A nanobody against a helical face of PatD

A lysine projected from the helical binding site on the heterocyst frequency control protein PatD of Tumidithrix elongata. In the starting nanobody, the CDR3 loop met it with backbone hydrogen bonds and a salt bridge, while CDR1, CDR2 and the framework covered a nearby nonpolar patch. All structures and binding outcomes here were predicted from models, not measured.

Target sequence, possibly a single domain: MTYTQPEERSMGNNQYIFLKEKLEKLKEELGQVSDRDTNSVKHLGQLHSEIQSFFQSQILDIPISSASSELEEKILSYYVELNKQLKLLGVDFTMLQVARNPTTWQQRQQQAIARLSTLISYCEALLEVRF

Starting nanobody: QVQLVETGGGSVQAGDSLTLSCAASERISSFYALGWYRQVPGKEREPVAALILSDGSANYADSVEGRFTISRDNAKNTMYLRMSSLKPEDTAVYYCAAVSLDDPGTFFDYWGQGTQVTVSS

Predicted complex (target, then binder):
């Protein structure tokens, strides 16, 4: 039986908070972009790439030090879902960059916004896993 | 390890057609999305076309609309970019790319080595 040391949980919480804040900023900026603003869409794609790189290097690549295998499995299941949704978000931004129909563009924008909300909720769930 | 290999590049004249192929070492039906990108030296790689495999939706950059078609052949494990009415500004290295939901990494997980397309006026 093992349990997470306070310092390790605090460090993990900082990384989840940082990820959540970057996702919230991306969501806010995406909501303000129109289909005619190709430079802004490219900028959002760059922000997503930075978020993906942060998640990989500062969360996924860091070993989980947890009190129990049940807690570790729960944290890993959130990591798997975060990774999948971040990849799908990248596809969303690719489709936004090439979409020409305003209705299709708006549908892709709405899908990406919803995905960002899901990603943020996973960060919140990880913050609640404190033992 | 997934490998993507582009073929079909070459030198053509403006107005010509050319079809690029991208052969995958794994079944392309296992990917979520496929794409074609291009890069002019000294510039960023830019998306040209993207295809979501689950619903077949395809989208194209404005500069190639009506001229390029992305497609796939699951039996041959190959993706294509059919390019018609080529212009000198289409000159670039073309890369195919793919996204797998199973692997950790960036948003496009796999890239080909690229194939040169040169369009002379």
């Amino acid at each position: 039986m093992t349990y997470t040391q306070p310092e390790e949980r605090s460090m993990g919480n900082n990384q989840y908070i940082f990820l959540k804040e970057k996702l919230e900023k991306l969501k806010e900026e995406l909501g303000q972009v129109s289909d005619r603003d190709t430079n802004s869409v490219k900028h959002l794609g760059q922000l997503h790439s930075e978020i993906q790189s942060f998640f990989q290097s500062q969360i996924l690549d860091i070993p989980i030090s947890s009190a129990s295998s049940e807690l570790e499995e729960k944290i890993l299941s959130y990591y798997v879902e975060l990774n999948k949704q971040l990849k799908l978000l990248g596809v969303d931004f690719t489709m936004l960059q090439v979409a020409r129909n305003p209705t299709t563009w708006q549908q892709r924008q709405q899908q990406a916004i919803a995905r960002l909300s899901t990603l943020i909720s996973y960060c919140e769930a990880l913050l609640e896993v404190r033992f | 390890q997934v490998q993507l290999v582009e073929t079909g590049g070459g030198s053509v004249q403006a107005g010509d057609s050319l079809t690029l192929s991208c052969a995958a070492s794994e079944r392309i039906s296992s990917f979520y999305a496929l794409g074609w990108y291009r890069q002019v030296p000294g510039k960023e790689r830019e998306p040209v076309a993207a295809l979501i495999l689950s619903d077949g939706s395809a989208n194209y950059a404005d500069s190639v609309e009506g001229r390029f078609t992305i497609s796939r052949d699951n039996a041959k494990n190959t993706m294509y970019l059919r390019m018609s009415s080529l212009k000198p500004e289409d000159t670039a290295v073309y890369y195919c790319a793919a996204v797998s939901l199973d692997d950790p990494g960036t948003f496009f997980d796999y890239w080909g080595q690229g194939t040169q397309v040169t369009v002379s006026s």

Numbering ran sequentially along each chain, without an antibody scheme. The lysine was target K87, and every mutation was in the binder.

1. D109N was flagged as probably leaving predicted affinity unchanged. In CDR3, D109 had formed the salt bridge with target K87, which the neutral amide only grazed. That charge pair therefore seemed dispensable in the starting design, which remained the current lead.

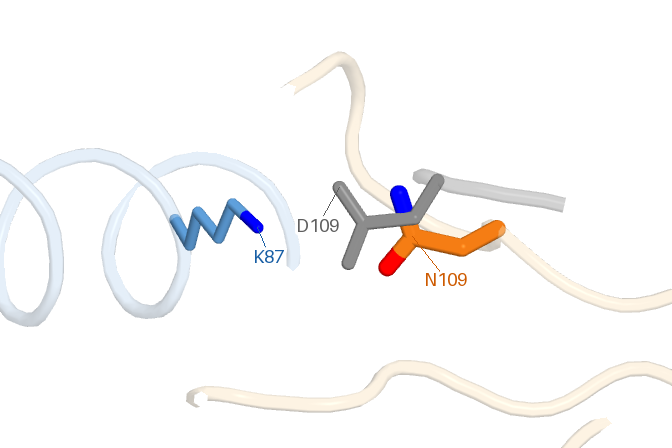
D109N beside target K87, with the old side chain in gray, the new one in orange and target residues in blue. Here and below, any dashes link polar atoms that lie close in one sampled model; some don't hold up in repeat predictions, and the text doesn't count them.

2. With P104I in place, the binder was predicted to match the current lead. The CDR3 proline had packed against target L60, whereas isoleucine lay against target V80. One nonpolar contact apparently substituted for another, and the mutation was not kept.

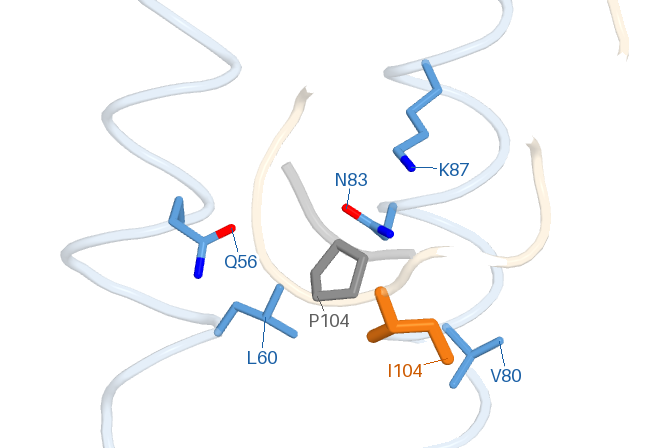
P104I among target Q56, L60, V80 and K87.

3. The modelled interface after P104N+F107Q was less stable. Binder P104 had rested on target L60, and binder F107 on target H48 and G90, but the mutant could not be placed with confidence. Polar amides may have been poor substitutes for these CDR3 rings, although neither mutation was tested alone.

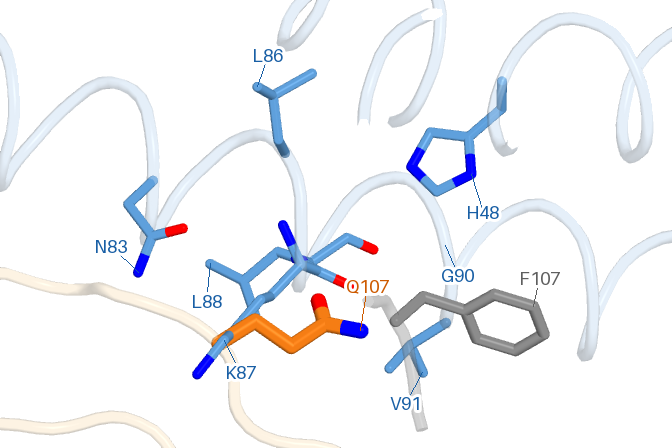
F107Q near target H48, K87 and G90, with the mutant laid onto the earlier design's pose.

4. Applied to the current lead, N59M+D102S strongly favored predicted binding. In CDR2, N59 had touched target M95, V98 and A99; methionine packed against target M95 and R108. In CDR3, D102 had only brushed target K87, and serine made no lasting contact.

Elsewhere, binder Y32 gained packing on target K87, binder A61 settled against target V98, and binder D62 formed a backbone-to-backbone hydrogen bond with that valine. A flexible, nonpolar methionine plausibly suited the patch around target M95, but the credit belonged to the pair. This mutant became the current lead.

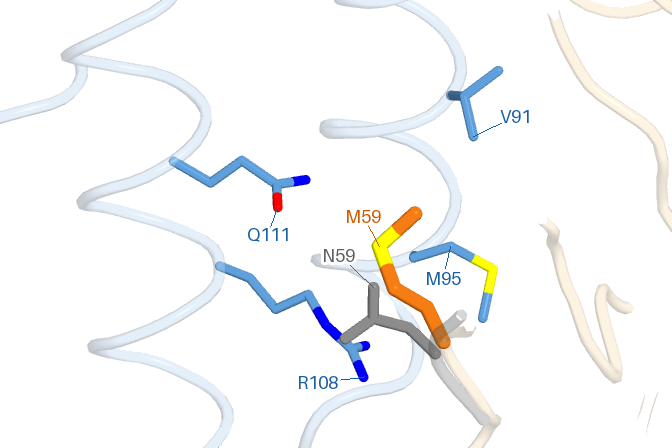
N59M near target M95 and R108, with the old binder laid onto the new pose.

5. V99L was flagged for a predicted loss of affinity. Valine and leucine at this CDR3 position both packed against target K87, so the contacts did not explain the decline. Valine was retained.

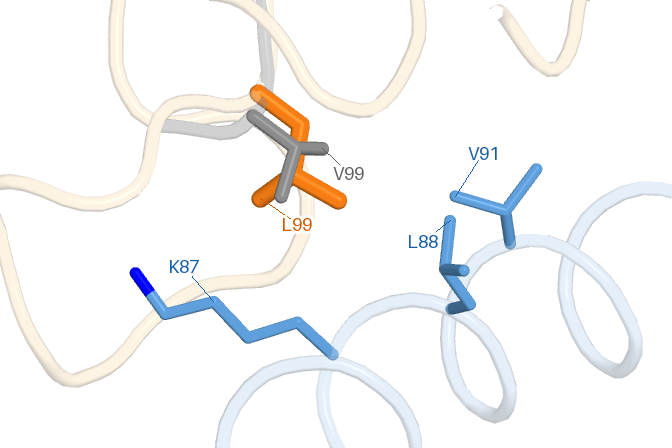
V99L beside target K87, L88 and V91.

6. With P104I in place, the binder was now predicted to underperform the current lead. Proline had packed on target Q56, and isoleucine touched both Q56 and L60. More contact did not help, perhaps because this version of the loop relied more on proline's rigidity than the starting one had.

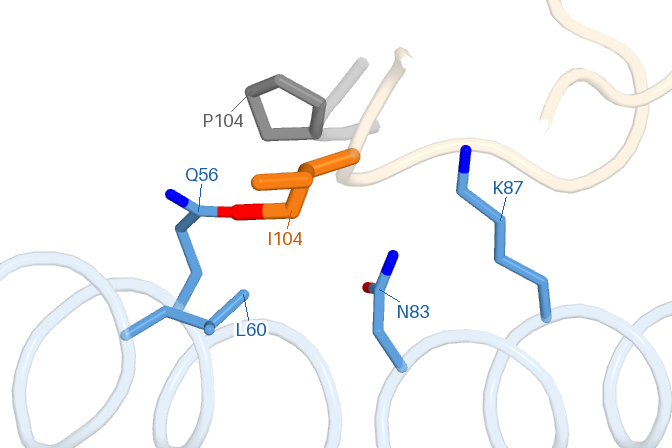
P104I near target Q56 and L60.

7. The modelled interface after D103R was about as stable as before. The CDR3 aspartate had hydrogen-bonded to target K87 through its backbone. Arginine instead formed a salt bridge with target D61, while binder S102 took up a backbone bond to the lysine. The exchange brought no evident advantage and was not adopted.

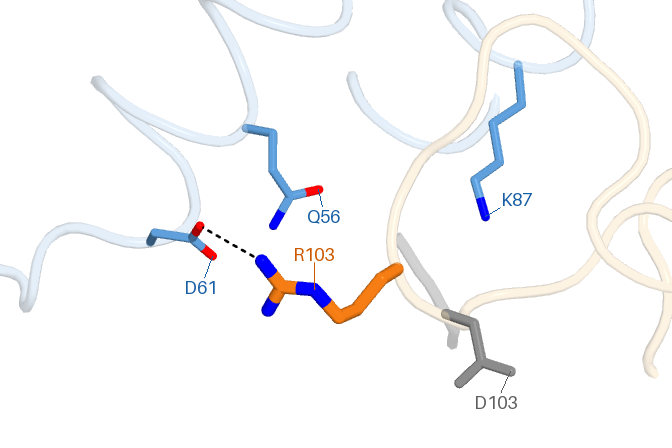
D103R with target Q56, D61 and K87.

8. Applied to the current lead, D103K was predicted to be neutral for binding. The backbone hydrogen bond to target K87 survived, although binder G105 lost its bond to target Q52. Tolerance of both charge reversals suggested that side-chain charge mattered little here. Aspartate stayed.

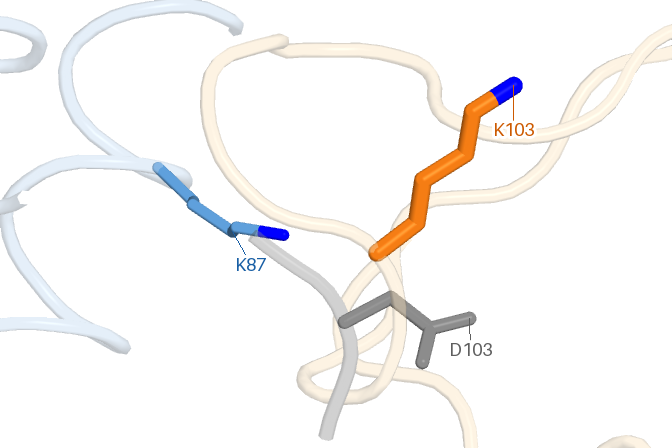
D103K beside target K87.

9. L101H was flagged for a large predicted gain in affinity. The CDR3 leucine had scarcely reached target N83, whereas histidine hydrogen-bonded to it through the backbone. Binder S102 gained a backbone bond to target K87, and binder T106 gained backbone bonds to target Q52 and K87, while binder G105 released Q52.

Because the new bonds used the main chain, histidine probably acted by favoring a loop shape that fitted this polar surface. The mutant became the current lead.

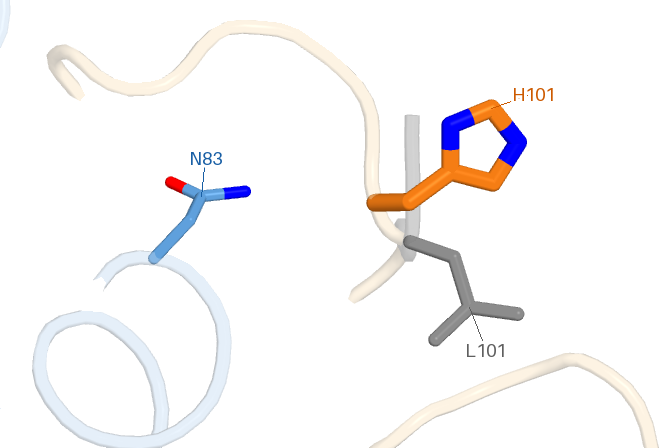
L101H beside target N83.

10. With I52M in place, the binder was predicted to match the current lead. In CDR2, isoleucine had packed on target L88. Methionine reached target V91 as well, and framework Y37 gained contact with target T94. Either nonpolar side chain seemed adequate, and isoleucine was kept.

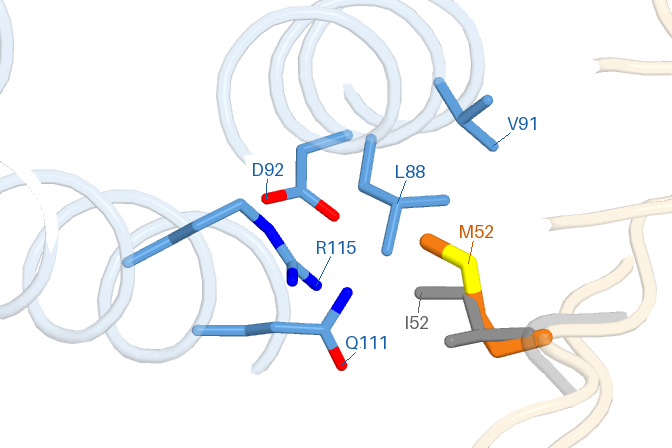
I52M near target L88 and V91.

11. The modelled interface after Y32R+F107M was far less stable. In CDR1, Y32 had lain against target K84, K87 and L88, while F107 in CDR3 had covered target H48, K87 and G90. With both aromatic rings gone, no reliable binding arrangement emerged. This mutant could not apportion the loss between them.

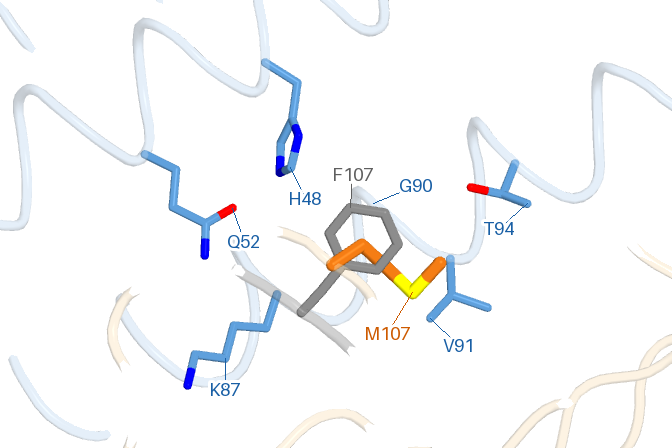
F107M among target H48, K87 and G90.

12. Applied alone to the current lead, Y32R strongly disfavored predicted binding. The tyrosine's packing on target K84, K87 and L88 again gave way to an uncertain placement. A ring can lie along the hydrocarbon stems of lysines, whereas arginine probably brought repulsion from their charged tips. This mutation sufficed for a large loss, leaving the effect of F107M unresolved.

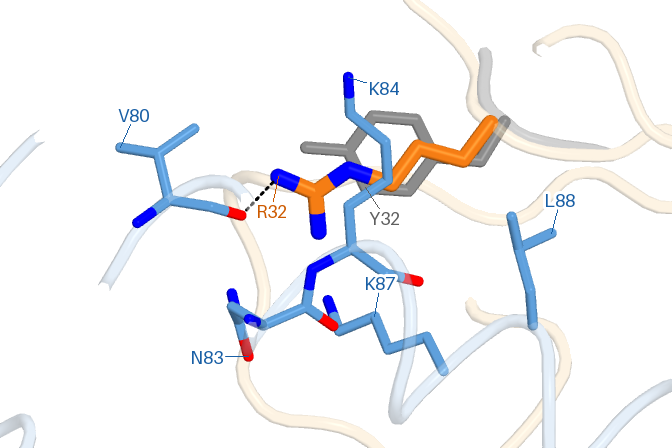
Y32R near target K84, K87 and L88.

13. V99L, made in the current lead, was again flagged for a predicted affinity loss. Leucine kept valine's contact with target K87 and added target L88. Binder S102 gained hydrogen bonds to target N83 and K87, and binder P104 reached target F55. However, binder T106 lost its backbone bonds to target Q52 and K87, and binder F107 left the lysine. The larger side chain may have disturbed the seating of CDR3.

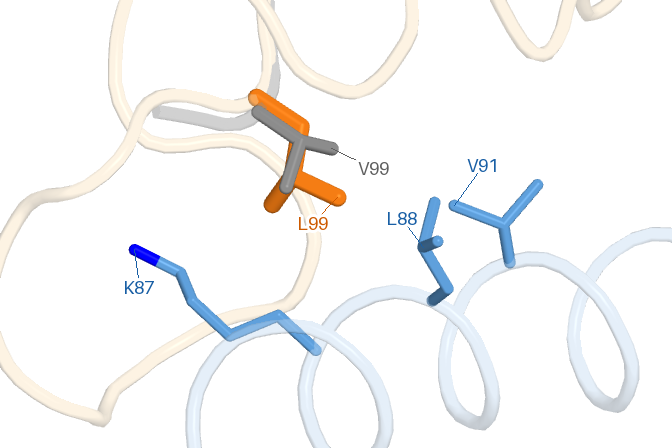
V99L against target K87 and L88.

14. With Y32R+A50L in place, the binder was predicted to fall far short of the current lead. Binder Y32 had packed on target K84, K87 and L88, and A50 in CDR2 on target M95, but the mutant found no dependable position. Leucine did not rescue Y32R, and its own effect remained unknown.

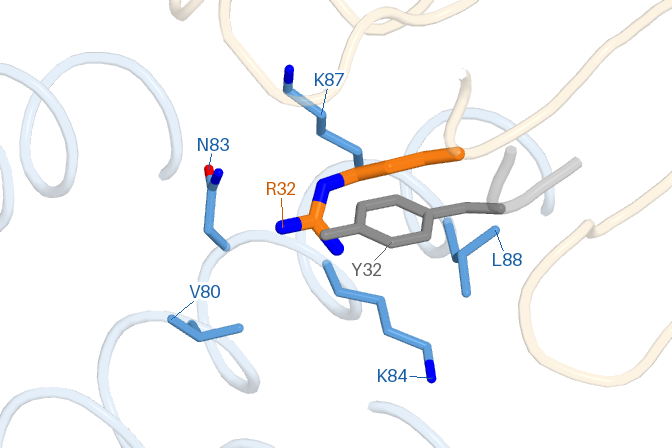
Y32R beside target K84, K87 and L88.

15. The modelled interface after M59I+D109G was far less stable. Isoleucine retained methionine's contact with target M95 and added target R108, while glycine gave up the salt bridge to target K87. Binder Y37, I52 and D62 gained packing on target T94, V91 and T104, respectively. Meanwhile, binder S100 and S102 lost their backbone bonds to the lysine, and binder P104 left target Q56.

Since D109N had been tolerated earlier, glycine's flexibility or isoleucine's branching may have mattered more than the missing charge. Neither was isolated.

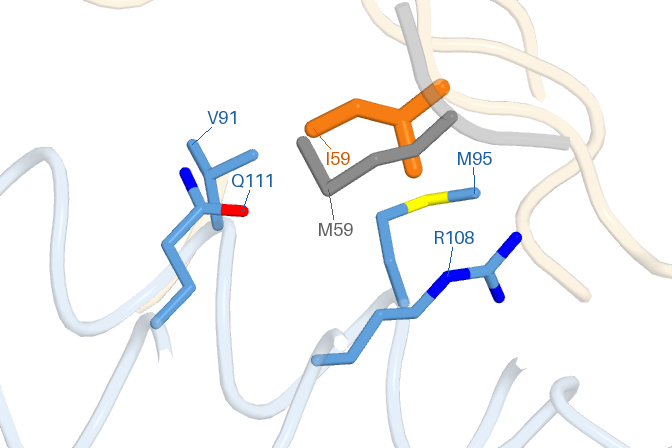
M59I near target M95 and R108.

16. Applied to the current lead, S100R strongly disfavored predicted binding. This CDR3 position kept its backbone bond to target K87, but binder H101 and S102 lost theirs to target N83 and K87, respectively, and binder P104 left target L60. The bulky, charged arginine probably acted indirectly by distorting the loop.

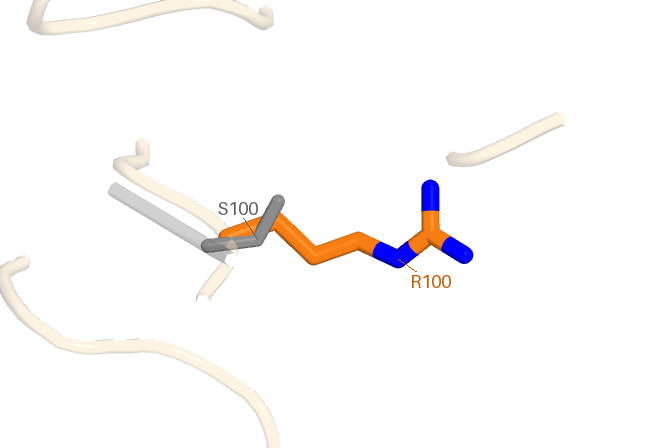
S100R, with no target residue close enough to be drawn.

17. Y32D+M59Q was flagged for a large predicted loss of affinity. Aspartate kept only target K84 among the tyrosine's partners, while glutamine, like methionine, touched target M95. Binder H101 gained packing on target V80 and K84, and binder D103 a backbone bond to target N83. However, binder S102 lost its bond to target K87, and binder P104 left target Q56 and L60. A negative charge seemed not to replace the ring's packing, though M59Q may have shared the blame.

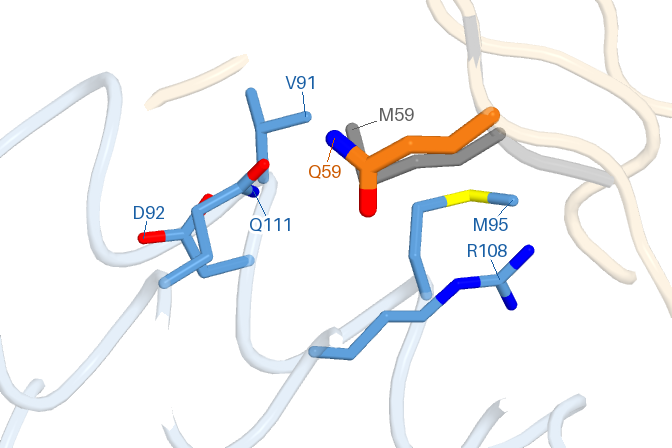
M59Q near target V91, M95 and R108.

The best design was mutant 9, carrying N59M+L101H+D102S. It had a confidently modelled interface and was predicted to bind far better than the starting nanobody.

Final sequence: QVQLVETGGGSVQAGDSLTLSCAASERISSFYALGWYRQVPGKEREPVAALILSDGSAMYADSVEGRFTISRDNAKNTMYLRMSSLKPEDTAVYYCAAVSHSDPGTFFDYWGQGTQVTVSS

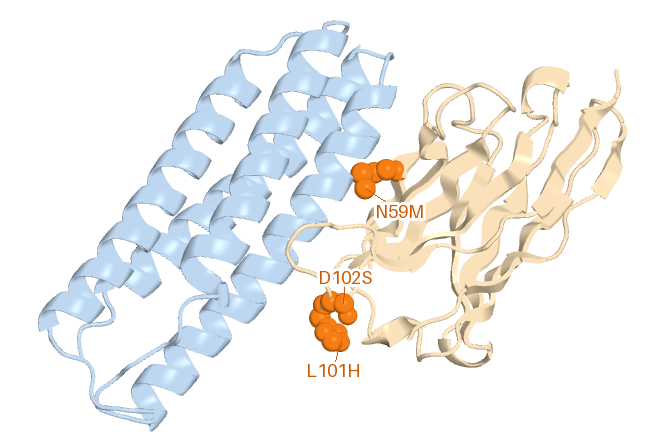
The final complex, with the target in pale blue, the binder in pale orange and side chains differing from the start as orange spheres.

The predictions favored a CDR3 that presented its backbone to target Q52, N83 and especially K87. That fit went with compact V99 and S100, histidine at 101 and proline at 104 in the binder. They also favored the ring of binder Y32 across target K84, K87 and L88, and binder M59 against target M95, though methionine's benefit was seen only together with S102. Binder F107 covered target H48 and G90, and framework A61 and D62 lay around target V98, but their individual contributions were untested.

Binder position 52 accepted either isoleucine or methionine, and charge appeared negotiable at 103 and, in the starting design, at 109. The changes to avoid, by these predictions, were replacing the ring at binder position 32 with a charged side chain, adding bulk at 99 or 100, and buying extra packing at the cost of the CDR3 backbone bonds.